The target was a metalloregulator of the ArsR/SmtB family of transcription factors, from Actinomycetota, and the sequence used may represent a single domain. Its binding site was largely helical, joining the N-terminal segment to a long C-terminal stretch that mixed hydrophobic and charged side chains.

Target sequence: MDVFAVLAEPARRRILDRLRRSESSVGELVRELSMGQPAVSKHLKVLREAGLVSSRTAAQQRIYRVEPRPLAALDEWLAPYRRLWDDRLDALEAHLDRQE

Starting binder, a 93-residue minibinder: GLRELREAVREFKAAEPEMERDPEIGPLLSLAKAADGAGEVIEEEIRRGPSPELRALYEASRRALEKILEELSRLSPPMARLVRASREVEAQQ

In silico complex, binder last:
Amino acid sequence: MDVFAVLAEPARRRILDRLRRSESSVGELVRELSMGQPAVSKHLKVLREAGLVSSRTAAQQRIYRVEPRPLAALDEWLAPYRRLWDDRLDALEAHLDRQE
Amino acid sequence: GLRELREAVREFKAAEPEMERDPEIGPLLSLAKAADGAGEVIEEEIRRGPSPELRALYEASRRALEKILEELSRLSPPMARLVRASREVEAQQ
């Protein structure tokens, strides 16, 4: 699963941001994020298949939580690519300044 | 052209500290940077040895980046101008 495609979807980022504050049921996500239940369920499936969230059954509800280790590993993995952008933008600026 | 791109780059860099502090824009900017950098690495790998798998991965990365930049451009005028100016220079080449 392409993690950038997973995270490029704003609805999935909103779900992750909400779950980072506390674990939640589908119903709570539907109400708090003003998203339809089919959409919430679909996004949670994608997030779970990507390993970013997990669920458990509690009192006949399915409770979702973010998986902190996969997210932390992803952040560390992505850091060099973010630095590449910074380096390239600095190089572009320097190049453009020389064109004057 | 190049003048518009230069102005857009300068404007973006001036705005970047504020964008990074913004709780909505900051994480999205971080994601855009990562996606763009990853795409550059994949593109370099394609130059060394093209394959259908690498091409598909590159195209998926580019589609994801485009979605991220579209959202970021709606939230940040400096980003919108940088994206537009970059595309115009690219189209002229």
């Amino acid at each position: 699963m392409d993690v950038f495609a997973v995270l490029a979807e704003p609805a999935r980022r909103r779900i992750l941001d909400r779950l980072r504050r506390s674990e939640s049921s589908v119903g709570e996500l539907v109400r708090e994020l003003s998203m339809g239940q089919p959409a919430v369920s679909k996004h949670l499936k994608v997030l779970r298949e990507a390993g970013l969230v997990s669920s458990r059954t509690a009192a006949q509800q399915r409770i979702y939580r973010v998986e902190p280790r996969p997210l932390a590993a992803l952040d560390e993995w992505l850091a060099p690519y973010r630095r590449l952008w910074d380096d390239r933008l600095d190089a572009l600026e320097a190049h453009l300044d020389r064109q004057e | 052209g190049l003048r518009e791109l230069r102005e857009a780059v300068r404007e973006f860099k001036a705005a970047e500290p504020e964008m990074e502090r913004d709780p909505e824009i900051g994480p999205l900017l971080s994601l855009a940077k990562a996606a763009d950098g990853a795409g550059e690495v994949i593109e370099e790998e394609i130059r060394r040895g093209p394959s259908p798998e690498l091409r598909a991965l590159y195209e998926a990365s580019r589609r994801a980046l485009e979605k991220i930049l579209e959202e970021l451009s709606r939230l940040s005028p400096p980003m919108a101008r940088l994206v537009r100016a970059s595309r115009e220079v690219e189209a002229q080449q």

All structures and binding outcomes described here came from computation, and none was measured.

In the starting model, binder helix 1 lay along the target's C-terminal residues from W85 to E100. Binder helix 2 met target F4, L7 and the stretch from L78 to R88, while helix 3 reached target F4, A8, P10 and R13. Each mutant carried one or more swaps in the binder and was compared with the template, meaning the best design up to that point.

The A34L mutant was predicted to bind far more weakly than the template. Binder A34, in helix 2, had packed against target F4 and L78, but with leucine no reliable complex was obtained. The alanine methyl probably occupied a space too tight for a larger side chain.

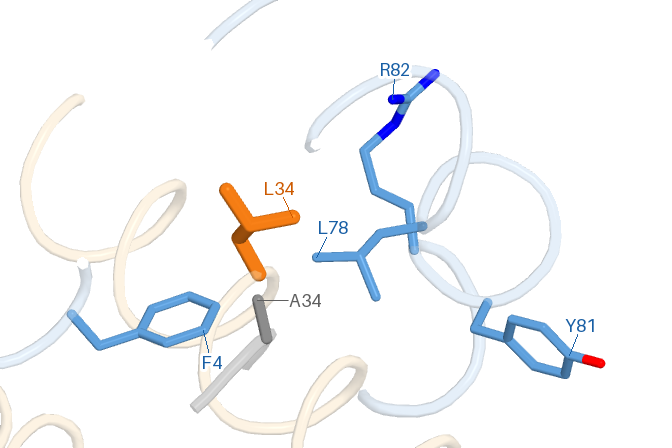
The A34L swap near target F4, L78, Y81 and R82, with the old side chain in gray, the new one in orange and target residues in blue. Dashes in these pictures mark polar contacts in a single prediction; the text follows the consensus of the predictions, so the two can differ.

Incorporating F12R/K33I sharply reduced predicted affinity. Binder F12 in helix 1 had rested on target W85 and L89, and K33 in helix 2 had lain against target R82 and W85 while forming a salt bridge with D86. The mutant could not be placed with confidence. Either a charge on the hydrophobic patch or the loss of the lysine could have been responsible.

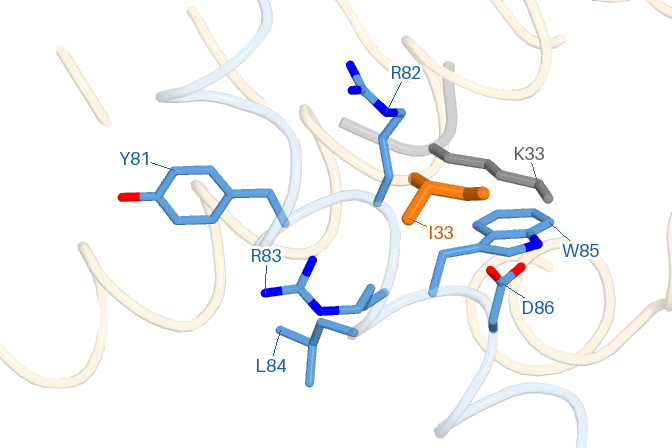
K33I near target R82, W85 and D86, with the mutant laid onto the earlier design's pose.

Applied to the template, A34E/D36M strongly disfavored binding in the model. Within helix 2, A34 had contacted target F4 and L78, and D36 had touched target W85 and paired with R88. No dependable binding mode emerged. A bulky, charged glutamate at position 34 fitted the crowding explanation offered for leucine, although its effect could not be separated from that of methionine.

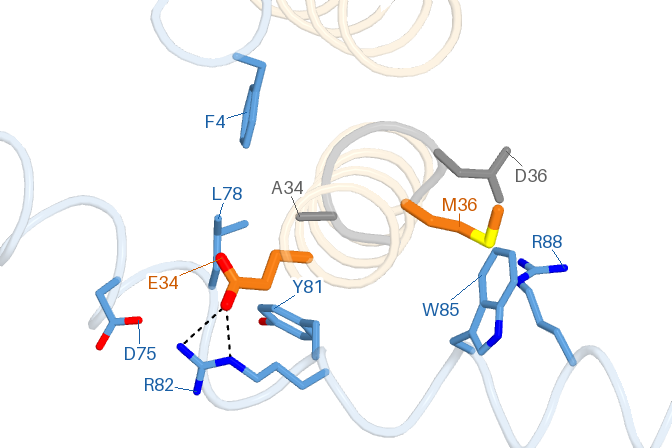
A34E/D36M among target F4, L78, Y81, R82, W85 and R88.

The A38V/A60S mutant was predicted to bind more strongly and became the template. In helix 2, V38 kept the alanine's contacts with target F4 and Y81, presumably filling the space by these rings more fully. In helix 3, A60 had only grazed target D2, whereas S60 packed against it and formed a hydrogen bond. Binder E71 lost contact with target P10. Neither swap was tested alone, so the gain belonged to the pair.

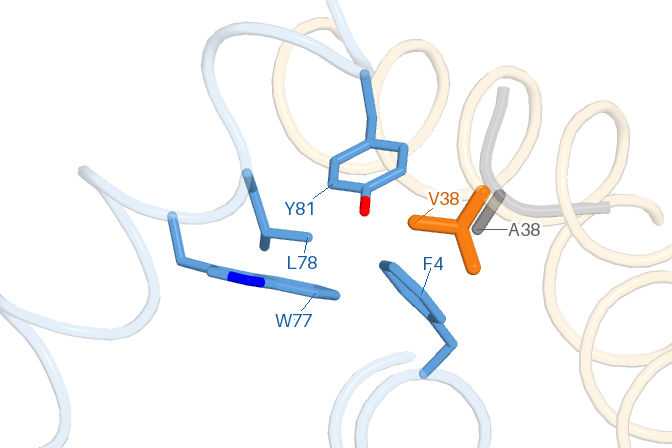
A38V beside target F4, W77, L78 and Y81.

Introducing L2F left predicted affinity about the same, and the swap was not kept. At the start of helix 1, both leucine and phenylalanine packed on target L96, suggesting that the ring added little at this end of the interface.

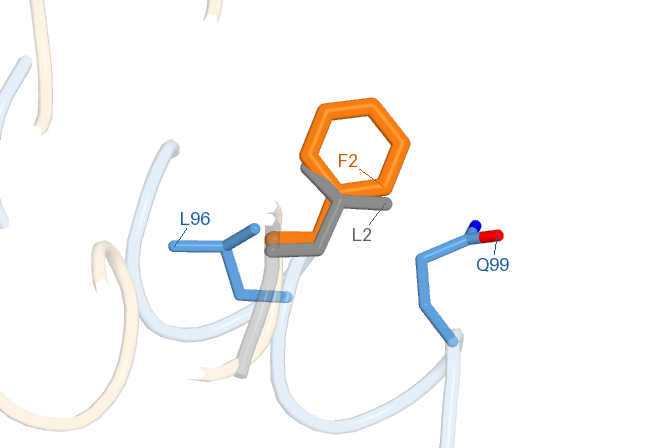
L2F beside target L96 and Q99.

K33R was computed to be highly unfavorable for binding. Arginine still lay against target R82 and W85 but lost the lysine's salt bridge to D86, and binder L5 lost contact with target L92. Positive charge alone was evidently insufficient, perhaps because the larger guanidinium group could not adopt the geometry needed to pair with D86.

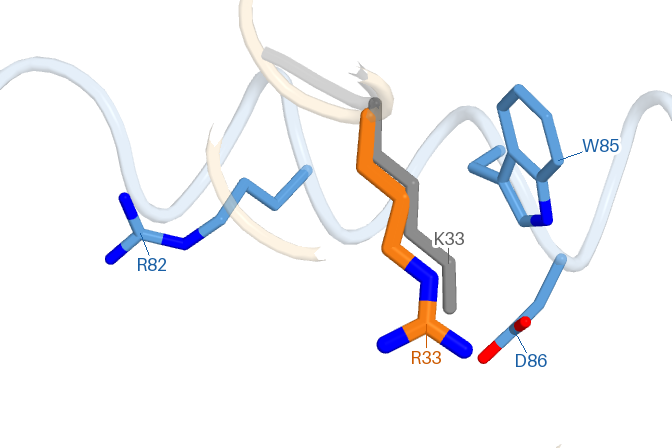
K33R near target R82, W85 and D86.

The I68V mutant was expected to bind more weakly than the template. Valine retained the helix 3 contact with target A8, but binder K67 lost its own contact there and the backbone of binder S61 lost a hydrogen bond to target D2. Although binder M79 gained contact with target W85, the shorter side chain may have seated helix 3 less well.

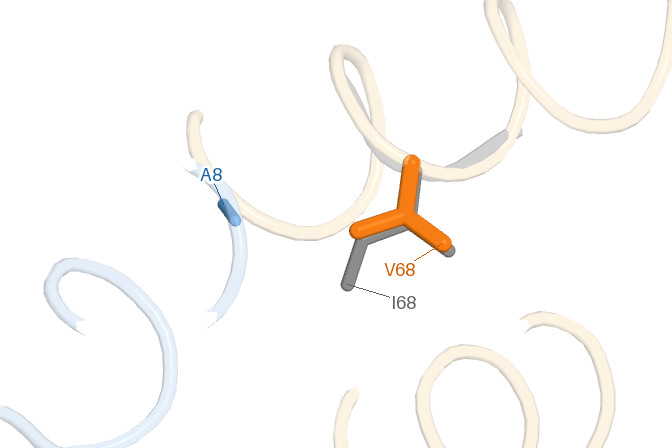
I68V opposite target A8.

Incorporating K33H/S60Y caused a large fall in predicted affinity and left the binder without a credible pose. The swaps replaced the lysine that paired with target D86 and the serine that hydrogen-bonded to target D2. Histidine is shorter than lysine and mostly neutral, and tyrosine is much bulkier than serine, so either could have contributed.

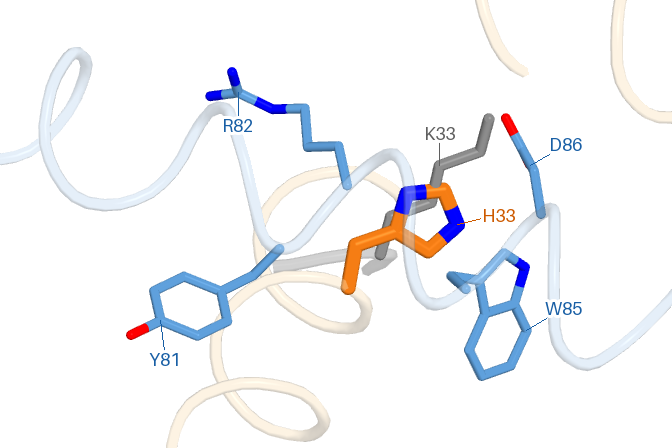
K33H near target Y81, R82, W85 and D86.

On the same template, A64M strongly disfavored predicted binding. Binder A64 in helix 3 had packed on target F4, and methionine reached both F4 and A8. Binder L57 gained contact with target F4 and E71 with target P10, but binder L31 and A34 lost F4, and L5 lost target L92. The longer side chain appeared to displace helix 2 from the ring around which both helices packed.

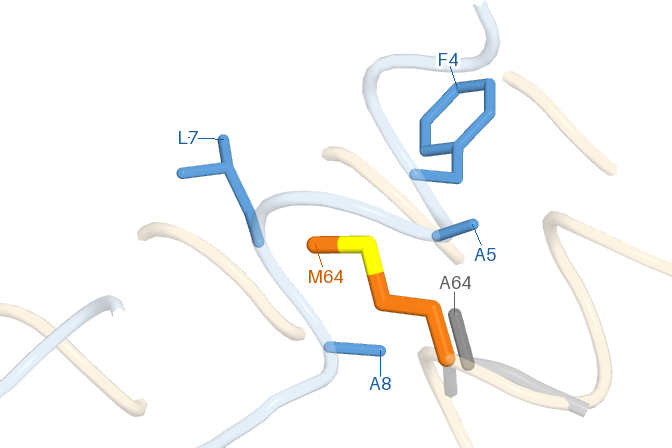
A64M among target F4, A5, L7 and A8.

Evaluation of D36Y predicted stronger binding, and the swap was carried forward. Aspartate had touched target W85 and formed a salt bridge with R88. Tyrosine gave up that bridge and packed against both residues, while binder M79 in helix 4 also came into contact with W85. An aromatic ring can lie against both indole and guanidinium groups, which plausibly outweighed the lost charge pair.

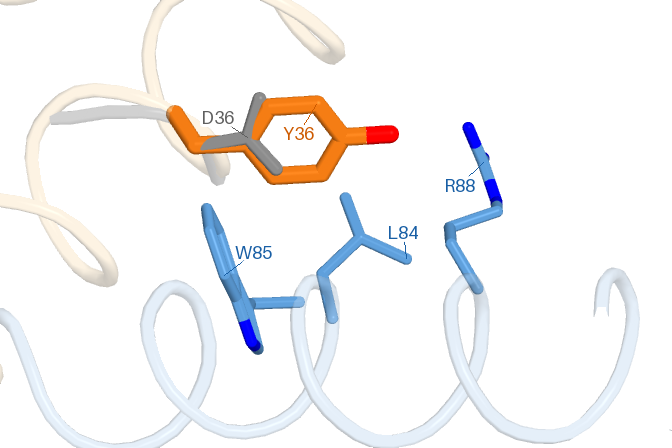
D36Y beside target L84, W85 and R88.

Introducing R10K did not appreciably alter predicted affinity, and arginine was retained. In helix 1, R10 had formed a salt bridge with target D97, whereas lysine paired with both E93 and D97. Such exposed pairings compete with water, which may explain why the added partner brought no clear gain.

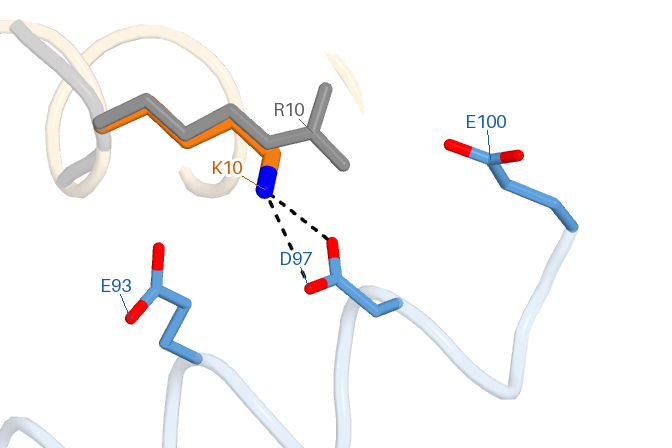
R10K near target E93, D97 and E100.

E88A was binding-neutral in the model and was not adopted. Neither glutamate nor alanine at this helix 4 position of the binder made a persistent contact with the target.

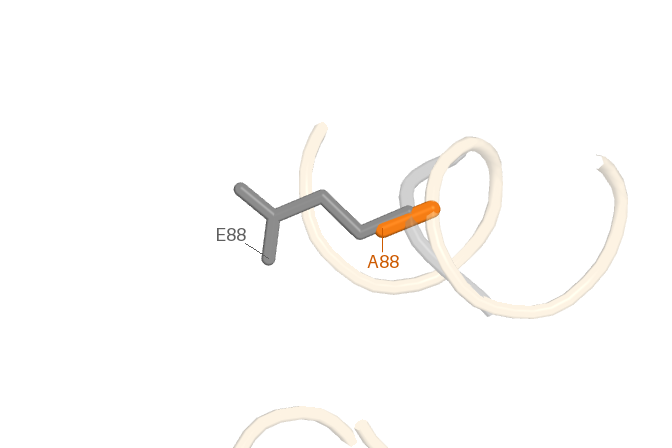
E88A, with no target residue close enough to be drawn.

The E40V mutant was predicted to bind about as strongly as the template, which stayed unchanged. Binder E40 in helix 2 had packed on target L84 and formed a salt bridge with R88. Valine packed on both, so nonpolar contact seemed to substitute adequately for the charge pair.

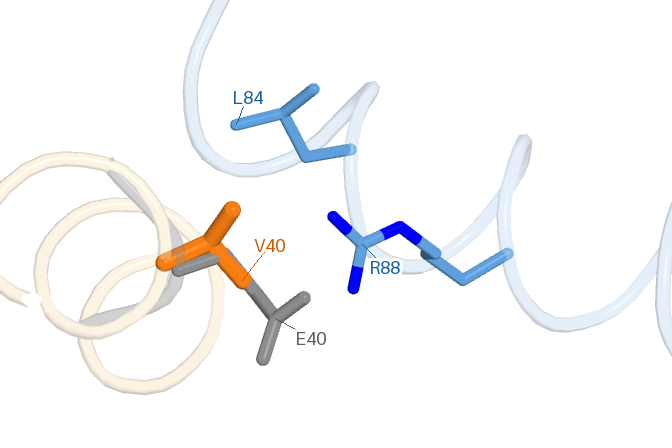
E40V beside target L84 and R88.

Incorporating L2F/S61R made little difference to predicted affinity, and neither swap was kept. Binder F2 extended from target L96 to Q99. In helix 3, S61 had only brushed target D2, whereas R61 packed on target F4 and hydrogen-bonded to D2 through its backbone. Binder R10 also gained a salt bridge with target E93, and S60 packed on D2. The added contacts did not account for the unchanged outcome.

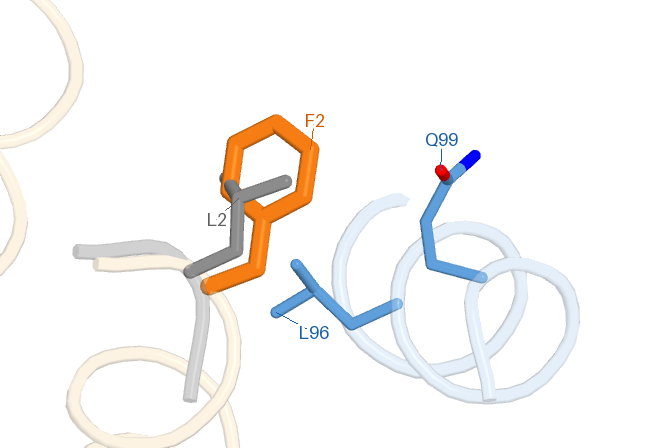
L2F, from the L2F/S61R mutant, near target L96 and Q99.

Applied to the template, R74E was essentially neutral for computed binding and was set aside. This helix 3 position had no lasting contact with the target before or after the charge reversal.

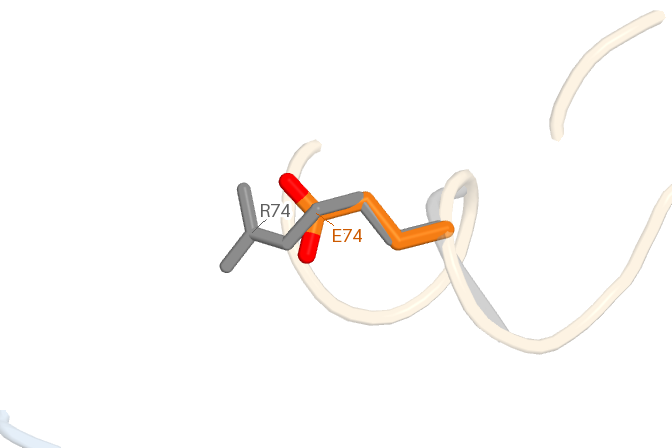
R74E, with no target residue near enough to be shown.

The E16R mutant was expected to bind about as well as the template and did not replace it. Binder E16 in helix 1 had sat near the like-charged target D86, and arginine turned this into a salt bridge. The better charge match gave no clear benefit, possibly because binder K33 already provided a partner for D86.

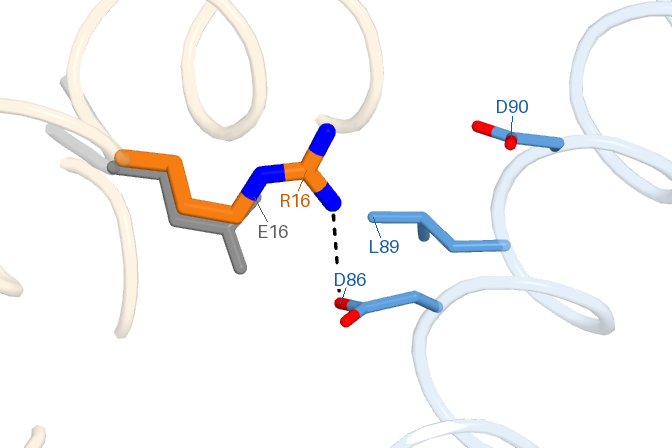
E16R near target D86, L89 and D90.

Introducing E71P lowered predicted affinity. Glutamate in helix 3 had formed a salt bridge with target R13, which proline scarcely reached, although binder L82 gained contact with target W85. The lost charge pair and proline's tendency to distort helices were both plausible causes.

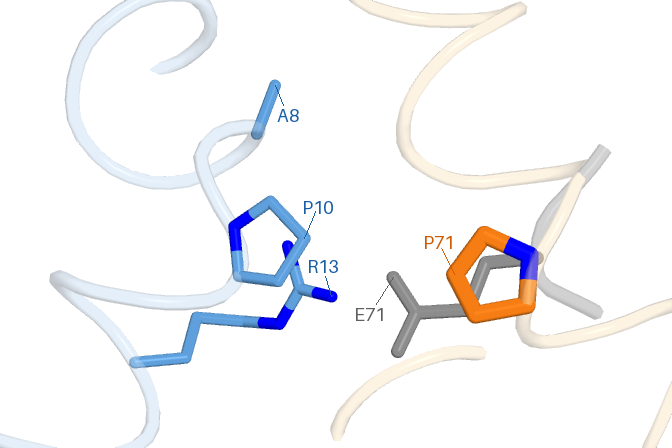
E71P near target A8, P10 and R13.

S61I favored binding in the model and entered the template. Serine had made only glancing contact with target D2, whereas isoleucine packed on target F4, and binder L57 came to rest against D2. Arginine had also reached F4 without a gain in the L2F/S61R mutant, so the benefit probably depended on placing a compact, wholly nonpolar side chain against the ring.

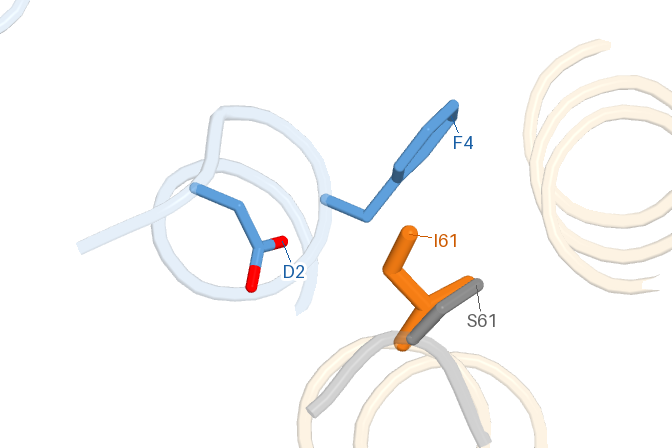
S61I beside target D2 and F4.

The L5F/E71A mutant was predicted to bind far more weakly than the template. In helix 1, F5 kept the leucine's contacts with target L92 and L96, but binder L2 lost L96 and V9 lost L92, suggesting that the ring pushed its neighbors away. Alanine at position 71 gave up the salt bridge to target R13, while binder S30 gained a hydrogen bond to target R82. The loss could not be assigned to either swap alone.

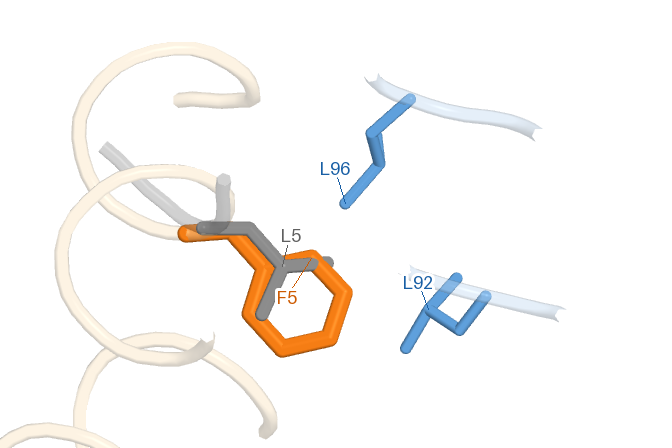
L5F against target L92 and L96.

The best design overall carried D36Y/A38V/A60S/S61I. It was predicted to bind far more strongly than the starting binder, and its interface was modelled with confidence.

Final binder: GLRELREAVREFKAAEPEMERDPEIGPLLSLAKAAYGVGEVIEEEIRRGPSPELRALYESIRRALEKILEELSRLSPPMARLVRASREVEAQQ

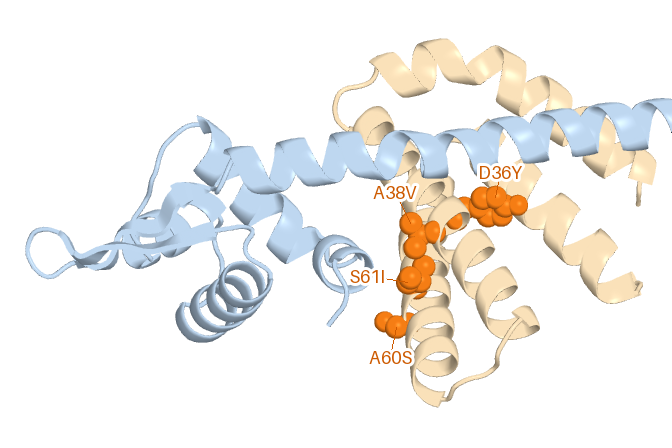
The final complex, with the target in pale blue, the binder in pale orange and side chains that differ from the start as orange spheres.

Taken together, the predictions favored close nonpolar packing around target F4, supplied by binder L31, A34, A35, V38, I61 and A64. Size mattered in this cluster. Alanine was preferred at positions 34 and 64, whereas position 61 benefited from isoleucine. Valine at 38, which also met target Y81, was favored together with a serine at 60 that hydrogen-bonded to target D2. Nearby, isoleucine at 68 suited target A8 better than valine did.

The other hydrophobic surface ran along target W85, L89, L92 and L96 and was covered by binder L2, L5, V9, F12 and Y36. Here the models favored an aromatic residue at 36 against target W85 and R88, and tolerated either leucine or phenylalanine at 2. The double mutants gave grounds for caution, though no proof, about added bulk at 5 or charge at 12.

Among charged positions, the predictions supported keeping binder K33 opposite target D86 and, less conclusively, E71 opposite target R13. Binder R6, R10 and K13 complemented the target's acidic D90, E93, D97 and E100, but additional salt bridges from helix 1 brought no clear gain, and binder positions 40, 74 and 88 tolerated the swaps tried. The changes the predictions argued against most clearly were enlarging A34 or A64, replacing K33 even with arginine, shortening I68 and placing proline at position 71.